# Side-chain swaps in a nanobody against a DUF3592 protein

Exposed beta strands pose a mixed chemical problem: greasy side chains, charged groups and backbone atoms lie close together, and a binder must accommodate them all. Here the strands belong to a DUF3592 domain-containing protein from Coprobacillaceae.

Target: MTETTGSIINIVNTGQVITLTVKYIVDHHVYSFKEEAVLKPARQLLLFKSKRKVPVLGTLRVGQEVTVYYDEKHPSTAYLKDNAR

Starting nanobody: QLQLVESGGGLVQAGGSLRLSCTASGSIFAMGWFRQGPGKEREFVAYILRAGGRTYYADSVKGRFTISRDNAKNTLYLQMNSLKSEDTAVYYCAAYTMEEGSDLVWGKGTRVTVSS

This is the structural model for those sequences.
Amino acid sequence: MTETTGSIINIVNTGQVITLTVKYIVDHHVYSFKEEAVLKPARQLLLFKSKRKVPVLGTLRVGQEVTVYYDEKHPSTAYLKDNAR
Amino acid sequence: QLQLVESGGGLVQAGGSLRLSCTASGSIFAMGWFRQGPGKEREFVAYILRAGGRTYYADSVKGRFTISRDNAKNTLYLQMNSLKSEDTAVYYCAAYTMEEGSDLVWGKGTRVTVSS
Repeated sequence: MTETTGSIINIVNTGQVITLTVKYIVDHHVYSFKEEAVLKPARQLLLFKSKRKVPVLGTLRVGQEVTVYYDEKHPSTAYLKDNAR
Repeated sequence: QLQLVESGGGLVQAGGSLRLSCTASGSIFAMGWFRQGPGKEREFVAYILRAGGRTYYADSVKGRFTISRDNAKNTLYLQMNSLKSEDTAVYYCAAYTMEEGSDLVWGKGTRVTVSS
């Protein structure tokens, strides 16, 4: 697996699932993949309201640069480096 | 709407130098240069990532060409040194955009002619 820099080009949030579309370049050719953002608990509050979850990757935005791991022999096979608990 | 405006092409003697510029309007995550020589297909020359400024070159230009970017001016440069007759081509600025799909956005091109 090799790494490159990619960019989030789309974020779809259904309220339960956040799906990222990531675009990257290998040998001047363009690739993309979709991956679900992994969530972690936010800091607990003393209030009753909720225990919200936040992406492990931090605040997500279109244009955000991310590290992509890809297979050198099949560059379309890829995933995000830091999208794990 | 993304627009790319190239400049800097011209006639130069073999062994000489030229600097190409490309000004972009809009949001892009990488930019590059391609070229098309007489009777040839368009070929990759170099590209640069917006983040970290990592650069990539075709083997035929490594050590002679340098790609760079001025993020404040949203301007891409190609410094071409030790030019050879085989570098004669129309040079195209290209943008790797934030839109879905694999299409690049192309400039109109700037002609470089290297005379012996």

Every structure and binding outcome here is computed, not measured. Each variant is compared with the baseline, the best design so far. Residues are the nanobody's unless marked as the target's, and numbering is sequential rather than by an antibody scheme.

## Val54

As a variant of the starting design, valine in place of Arg54 is predicted to bind equally well. Neither side chain keeps a lasting contact with the target, and the baseline stands.

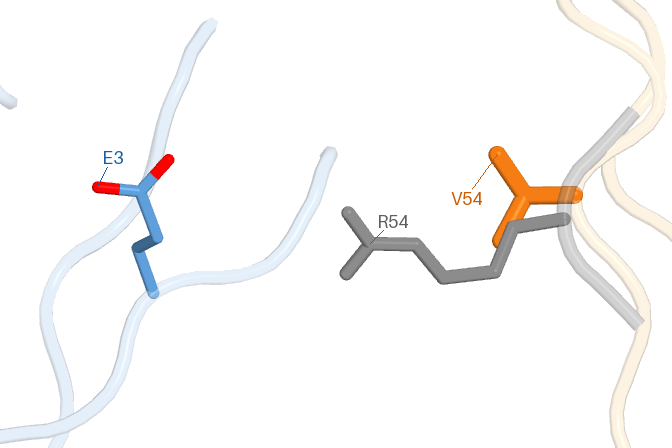
Valine (orange) in place of Arg54 (gray), with target Glu3 (blue). Each close-up shows one of several predicted models, with close polar atoms joined by dashes; only those that persist from model to model count as bonds in the text.

## Ile54

From what the model says, isoleucine in place of Arg54 likely has no effect on binding. Isoleucine only grazes target Thr5, apparently too lightly to matter, so arginine stays.

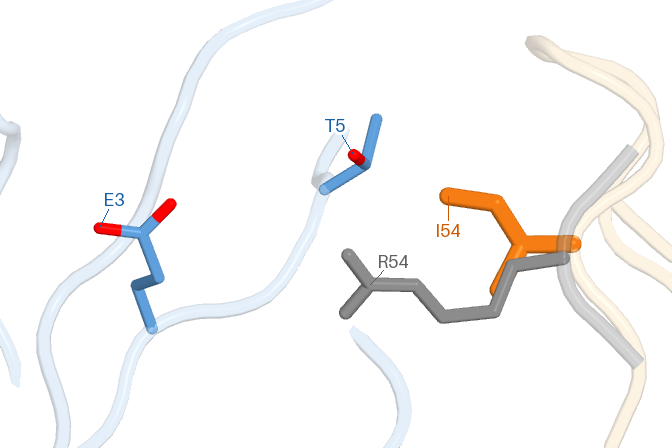
Isoleucine in place of Arg54, with target Glu3 and Thr5.

## Asn51

Asparagine in place of Ala51 is likely a wash. Both rest against target Glu65, and the amide adds no hydrogen bond. Alanine stays.

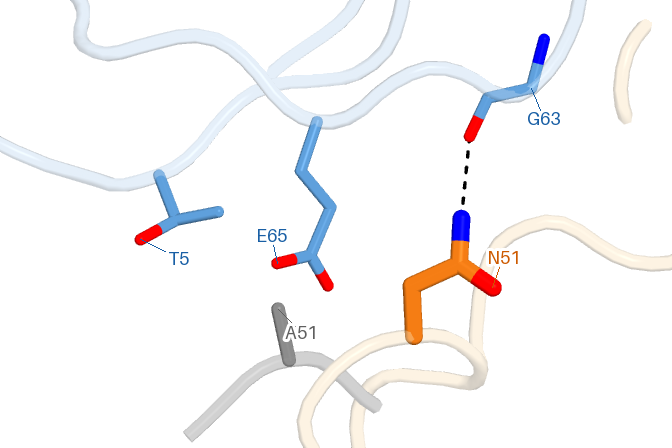
Asparagine in place of Ala51, with target Thr5, Gly63 and Glu65.

## Met49, Val51 and Lys54

With methionine in place of Leu49, valine in place of Ala51 and lysine in place of Arg54, the variant is a stronger predicted binder. Methionine brushes target Thr5 and Ile25, as leucine does, and also reaches target Glu65. Contacts at the other two positions are unchanged, so little explains the gain. All three swaps enter the baseline.

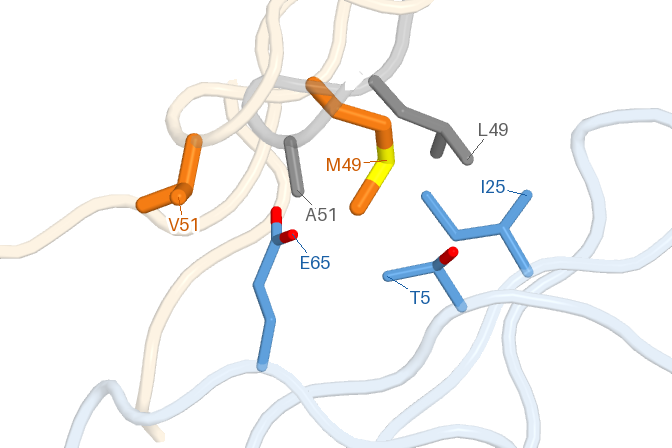
Methionine and valine in place of Leu49 and Ala51, with target Thr5, Ile25 and Glu65.

## Glu102

According to the model, glutamate in place of Ser102 likely enhances binding. Either residue lies against target Val30, so the benefit may be indirect: Met49 settles onto target Glu65, and the Gly52 backbone hydrogen-bonds to that same residue, although Glu100 leaves target Ile9. The swap is kept.

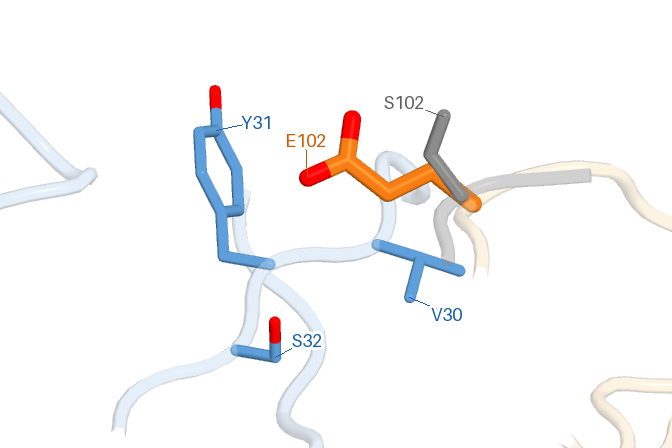
Glutamate in place of Ser102, with target Val30, Tyr31 and Ser32.

## Ser47, Arg49 and Tyr51

Serine in place of Tyr47, arginine in place of Met49 and tyrosine in place of Val51 are likely a major setback. In the baseline, Tyr47 covers target Ile25 and His28, while the other two meet target Glu65. The variant cannot be placed reliably, perhaps because it loses a ring and adds bulk nearby, and is dropped.

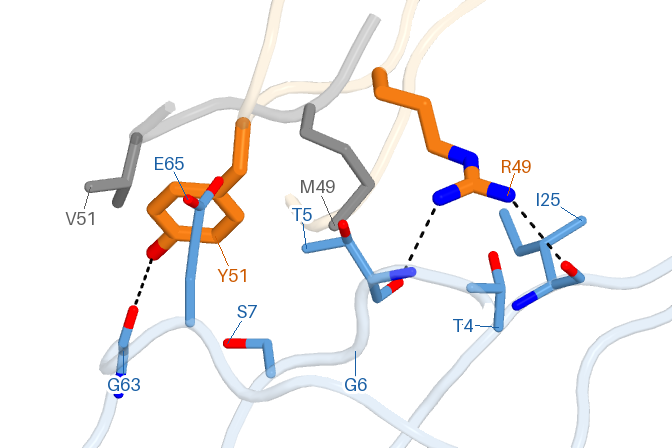
Arginine and tyrosine in place of Met49 and Val51, with target Thr5, Ile25 and Glu65.

## Thr49, Leu96 and Met100

Threonine in place of Met49, leucine in place of Tyr96 and methionine in place of Glu100 give a far weaker predicted binder. The baseline, which stands, sets Tyr96 on target Ile25 and Val30 and pairs Glu100 with target Lys34. Methionine cannot form that salt bridge, but the new arrangement is uncertain and no single swap can be blamed.

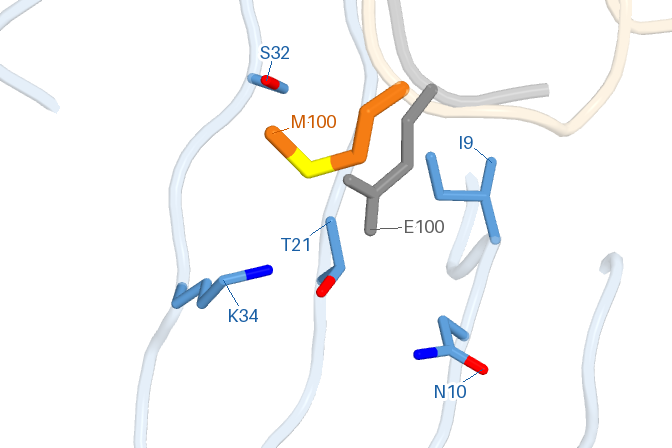
Methionine in place of Glu100, with target Ile9, Thr21 and Lys34.

## Phe56, Phe98 and Asp99

The model suggests that phenylalanine in place of both Tyr56 and Met98, with aspartate in place of Glu99, diminishes binding. Phe98 touches more of the target than methionine does, but the nanobody shifts. Position 99 loses its backbone hydrogen bond to target Lys23, position 56 loses its faint contacts, and Met49 lifts off target Thr5 and Glu65. These losses seem to outweigh the gain, and the baseline holds.

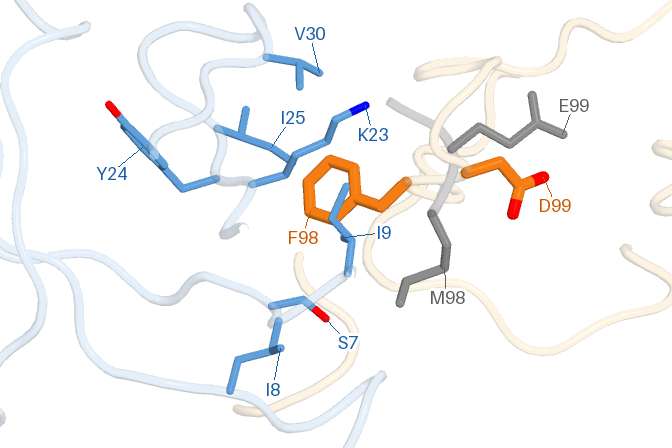
Phenylalanine and aspartate in place of Met98 and Glu99, with target Ile9, Lys23 and Ile25.

## Ile100 and His104

Isoleucine in place of Glu100, with histidine in place of Leu104, is likely a severe setback. Ile100 meets target Ile9 and Asn10 but forfeits the salt bridge to target Lys34, while His104 only skims target His28 and Val30. Backbone bonds from Val51 and Gly52 to target Glu65 also disappear. Neither swap is kept.

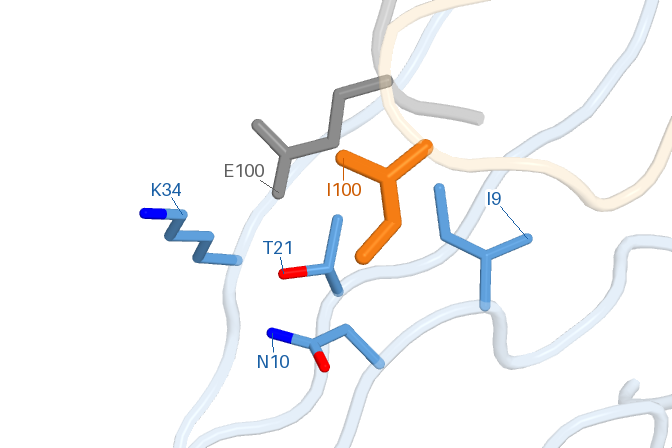
Isoleucine in place of Glu100, with target Ile9, Asn10 and Lys34.

## Ile104

Isoleucine in place of Leu104 yields a stronger predicted binder and a new baseline. Leucine hardly reaches target Val30, whereas isoleucine, branched nearer the backbone, sits against it. Target Lys23 gains a salt bridge from Asp103 and trades a backbone bond with Gly101 for one with Glu102. This apparently offsets the loss of Tyr96's hydrogen bond to the target His28 backbone and of Glu102's contact with target Val30.

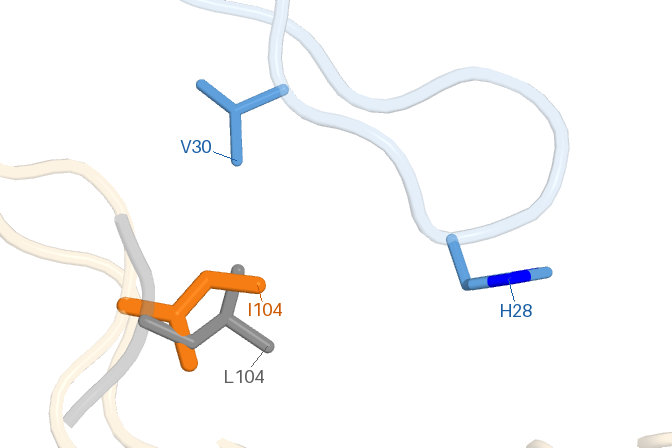
Isoleucine in place of Leu104, with target His28 and Val30.

## Glu97

By the model's account, glutamate in place of Thr97 likely diminishes binding. Position 97 keeps its backbone bond to target Lys23, but Glu102 and Asp103 lose their links to that lysine. Another negative charge may unsettle this already acidic loop. Threonine stays.

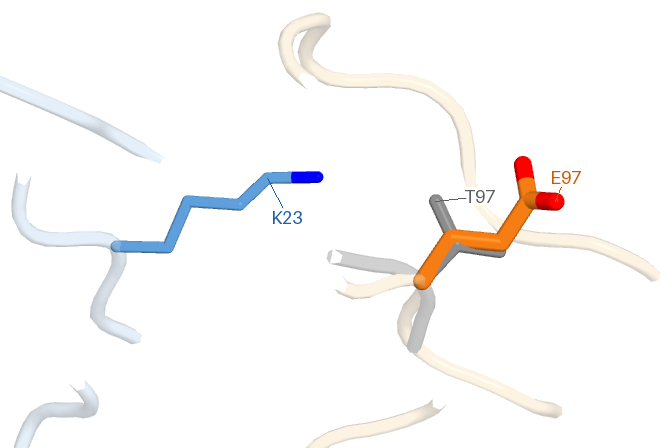
Glutamate in place of Thr97, with target Lys23.

## His49, Ala97 and Ile98

Histidine in place of Met49, alanine in place of Thr97 and isoleucine in place of Met98 are likely a large step backward. In the baseline, Met49 lies across target Thr5, Gly6 and Glu65, and Met98 on target Ile9. Less flexible side chains may fit poorly there, though the modelled complex is too uncertain to tell. The variant is set aside.

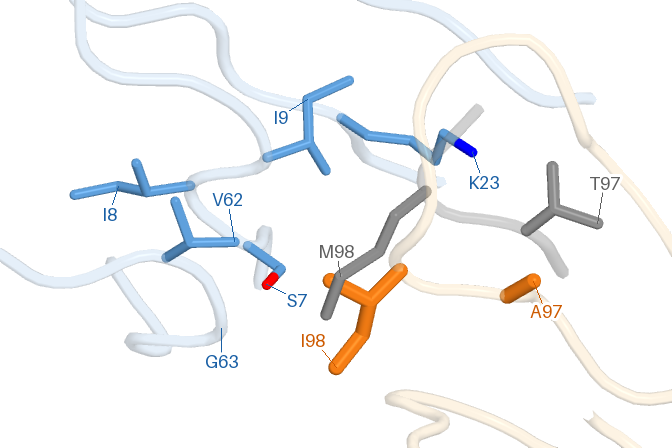
Alanine and isoleucine in place of Thr97 and Met98, with target Ile9, Lys23 and Val62.

## Asn49 and Asp100

With asparagine in place of Met49 and aspartate in place of Glu100, the variant is expected to bind far more weakly. No dependable placement emerges. Aspartate keeps the charge but may fall short of target Lys34, while asparagine lacks methionine's nonpolar reach. The baseline is unchanged.

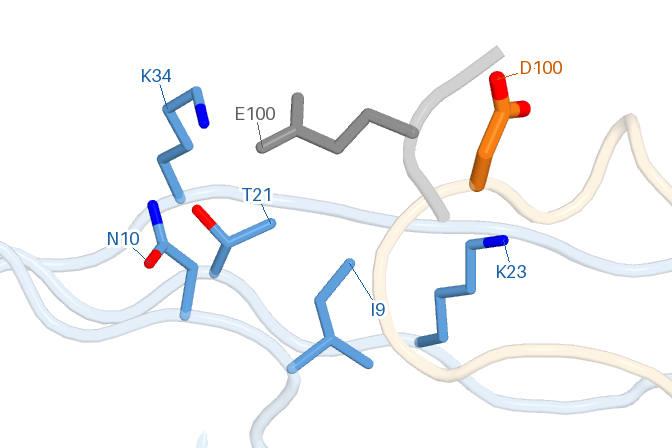
Aspartate in place of Glu100, laid onto the baseline's pose, with target Thr21 and Lys34.

## Arg54

From what the model says, arginine in place of Lys54 likely leaves binding unchanged. Both graze target Thr5, and arginine also brushes target Thr4. Lysine stays, though it probably contributes little to the earlier triple swap.

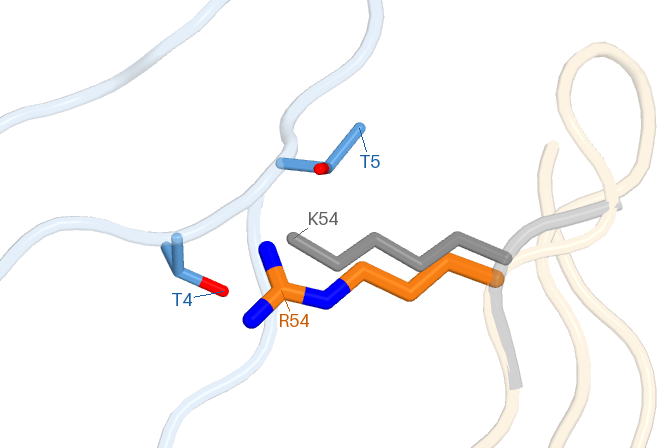
Arginine in place of Lys54, with target Thr4 and Thr5.

## Asn51, Lys53 and Asp96

Asparagine in place of Val51, lysine in place of Gly53 and aspartate in place of Tyr96 are likely a heavy setback. Val51 and Gly53 border target Glu65, and Tyr96 covers target Ile25 and Val30. The variant has no trustworthy fit and is dropped. Since asparagine at 51 is tolerated in the starting design, a charge facing that greasy pair is a likelier suspect.

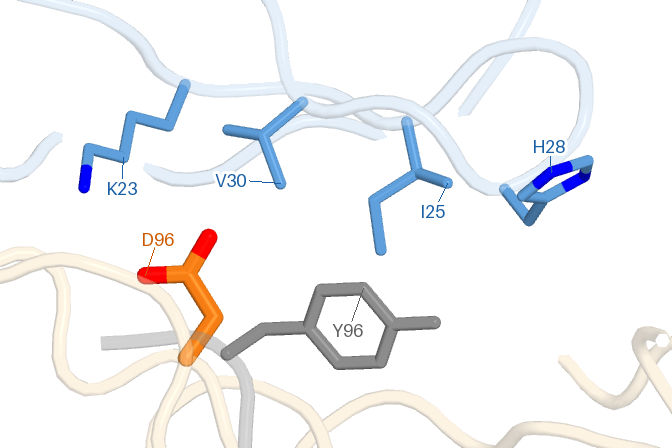
Aspartate in place of Tyr96, laid onto the baseline's pose, with target Ile25, His28 and Val30.

## His96

Histidine in place of Tyr96 makes a far weaker predicted binder. This swap alone leaves the docking uncertain, suggesting that a smaller, more polar ring cannot adequately cover target Ile25 and Val30. Tyrosine stays.

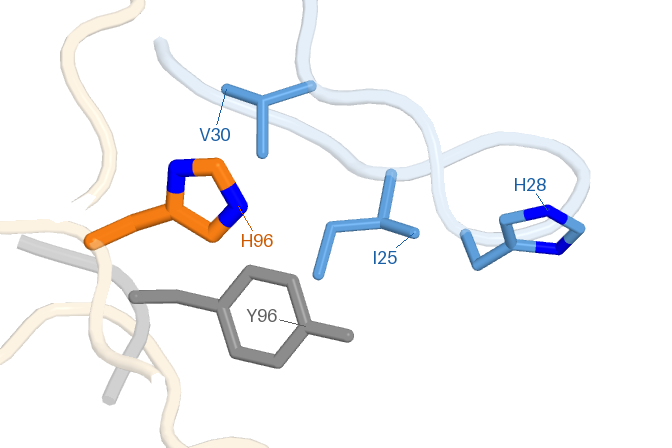
Histidine in place of Tyr96, with target Ile25, His28 and Val30.

## Trp50 and Ala51

According to the model, tryptophan in place of Arg50, with alanine in place of Val51, likely enhances binding. Position 50 still only skims target Glu65, and position 51 keeps its packing and backbone bond there. Glu100 gains contact with target Thr21, but the local contacts do not explain the improvement. Both swaps are kept.

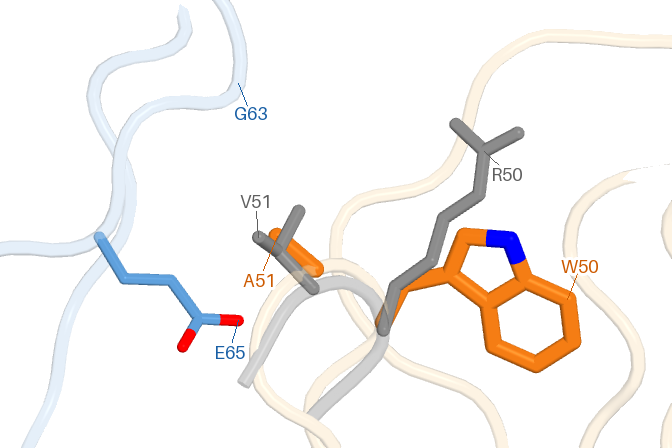
Tryptophan and alanine in place of Arg50 and Val51, with target Gly63 and Glu65.

## What the target wants

This last variant is the best overall, with a confidently modelled interface and far better predicted binding than the start. It differs from the start by Met49, Trp50, Lys54, Glu102 and Ile104.

Final nanobody: QLQLVESGGGLVQAGGSLRLSCTASGSIFAMGWFRQGPGKEREFVAYIMWAGGKTYYADSVKGRFTISRDNAKNTLYLQMNSLKSEDTAVYYCAAYTMEEGEDIVWGKGTRVTVSS

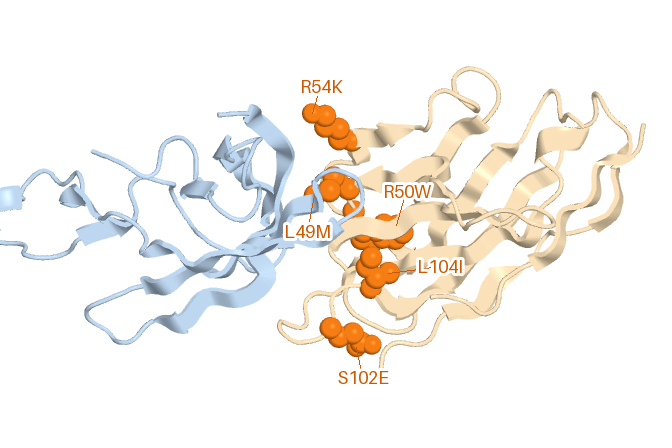
The final complex, with the target pale blue, the nanobody pale orange and changed side chains as orange spheres.

The predictions favor aromatic and nonpolar cover for target Ile25, His28 and Val30, supplied by Phe29, Phe34, Phe44, Tyr47, Tyr96 and Ile104. Single swaps support the last two directly.

Around that patch, they favor well-placed polar partners. Target Lys23 takes backbone bonds from positions 97, 99 and 102 and a salt bridge from Asp103, and glutamate is preferred to serine at 102. Target Lys34 pairs with Glu100, while target Glu65 meets the backbone of small residues at 51 and 52. Flexible methionines appear to suit 49 and 98, though these positions, like 100, change only in combinations. Position 54 tolerates varied side chains.

The predictions disfavor a smaller, polar residue at 96, an extra acid at 97, and combinations that remove Met49 or Glu100.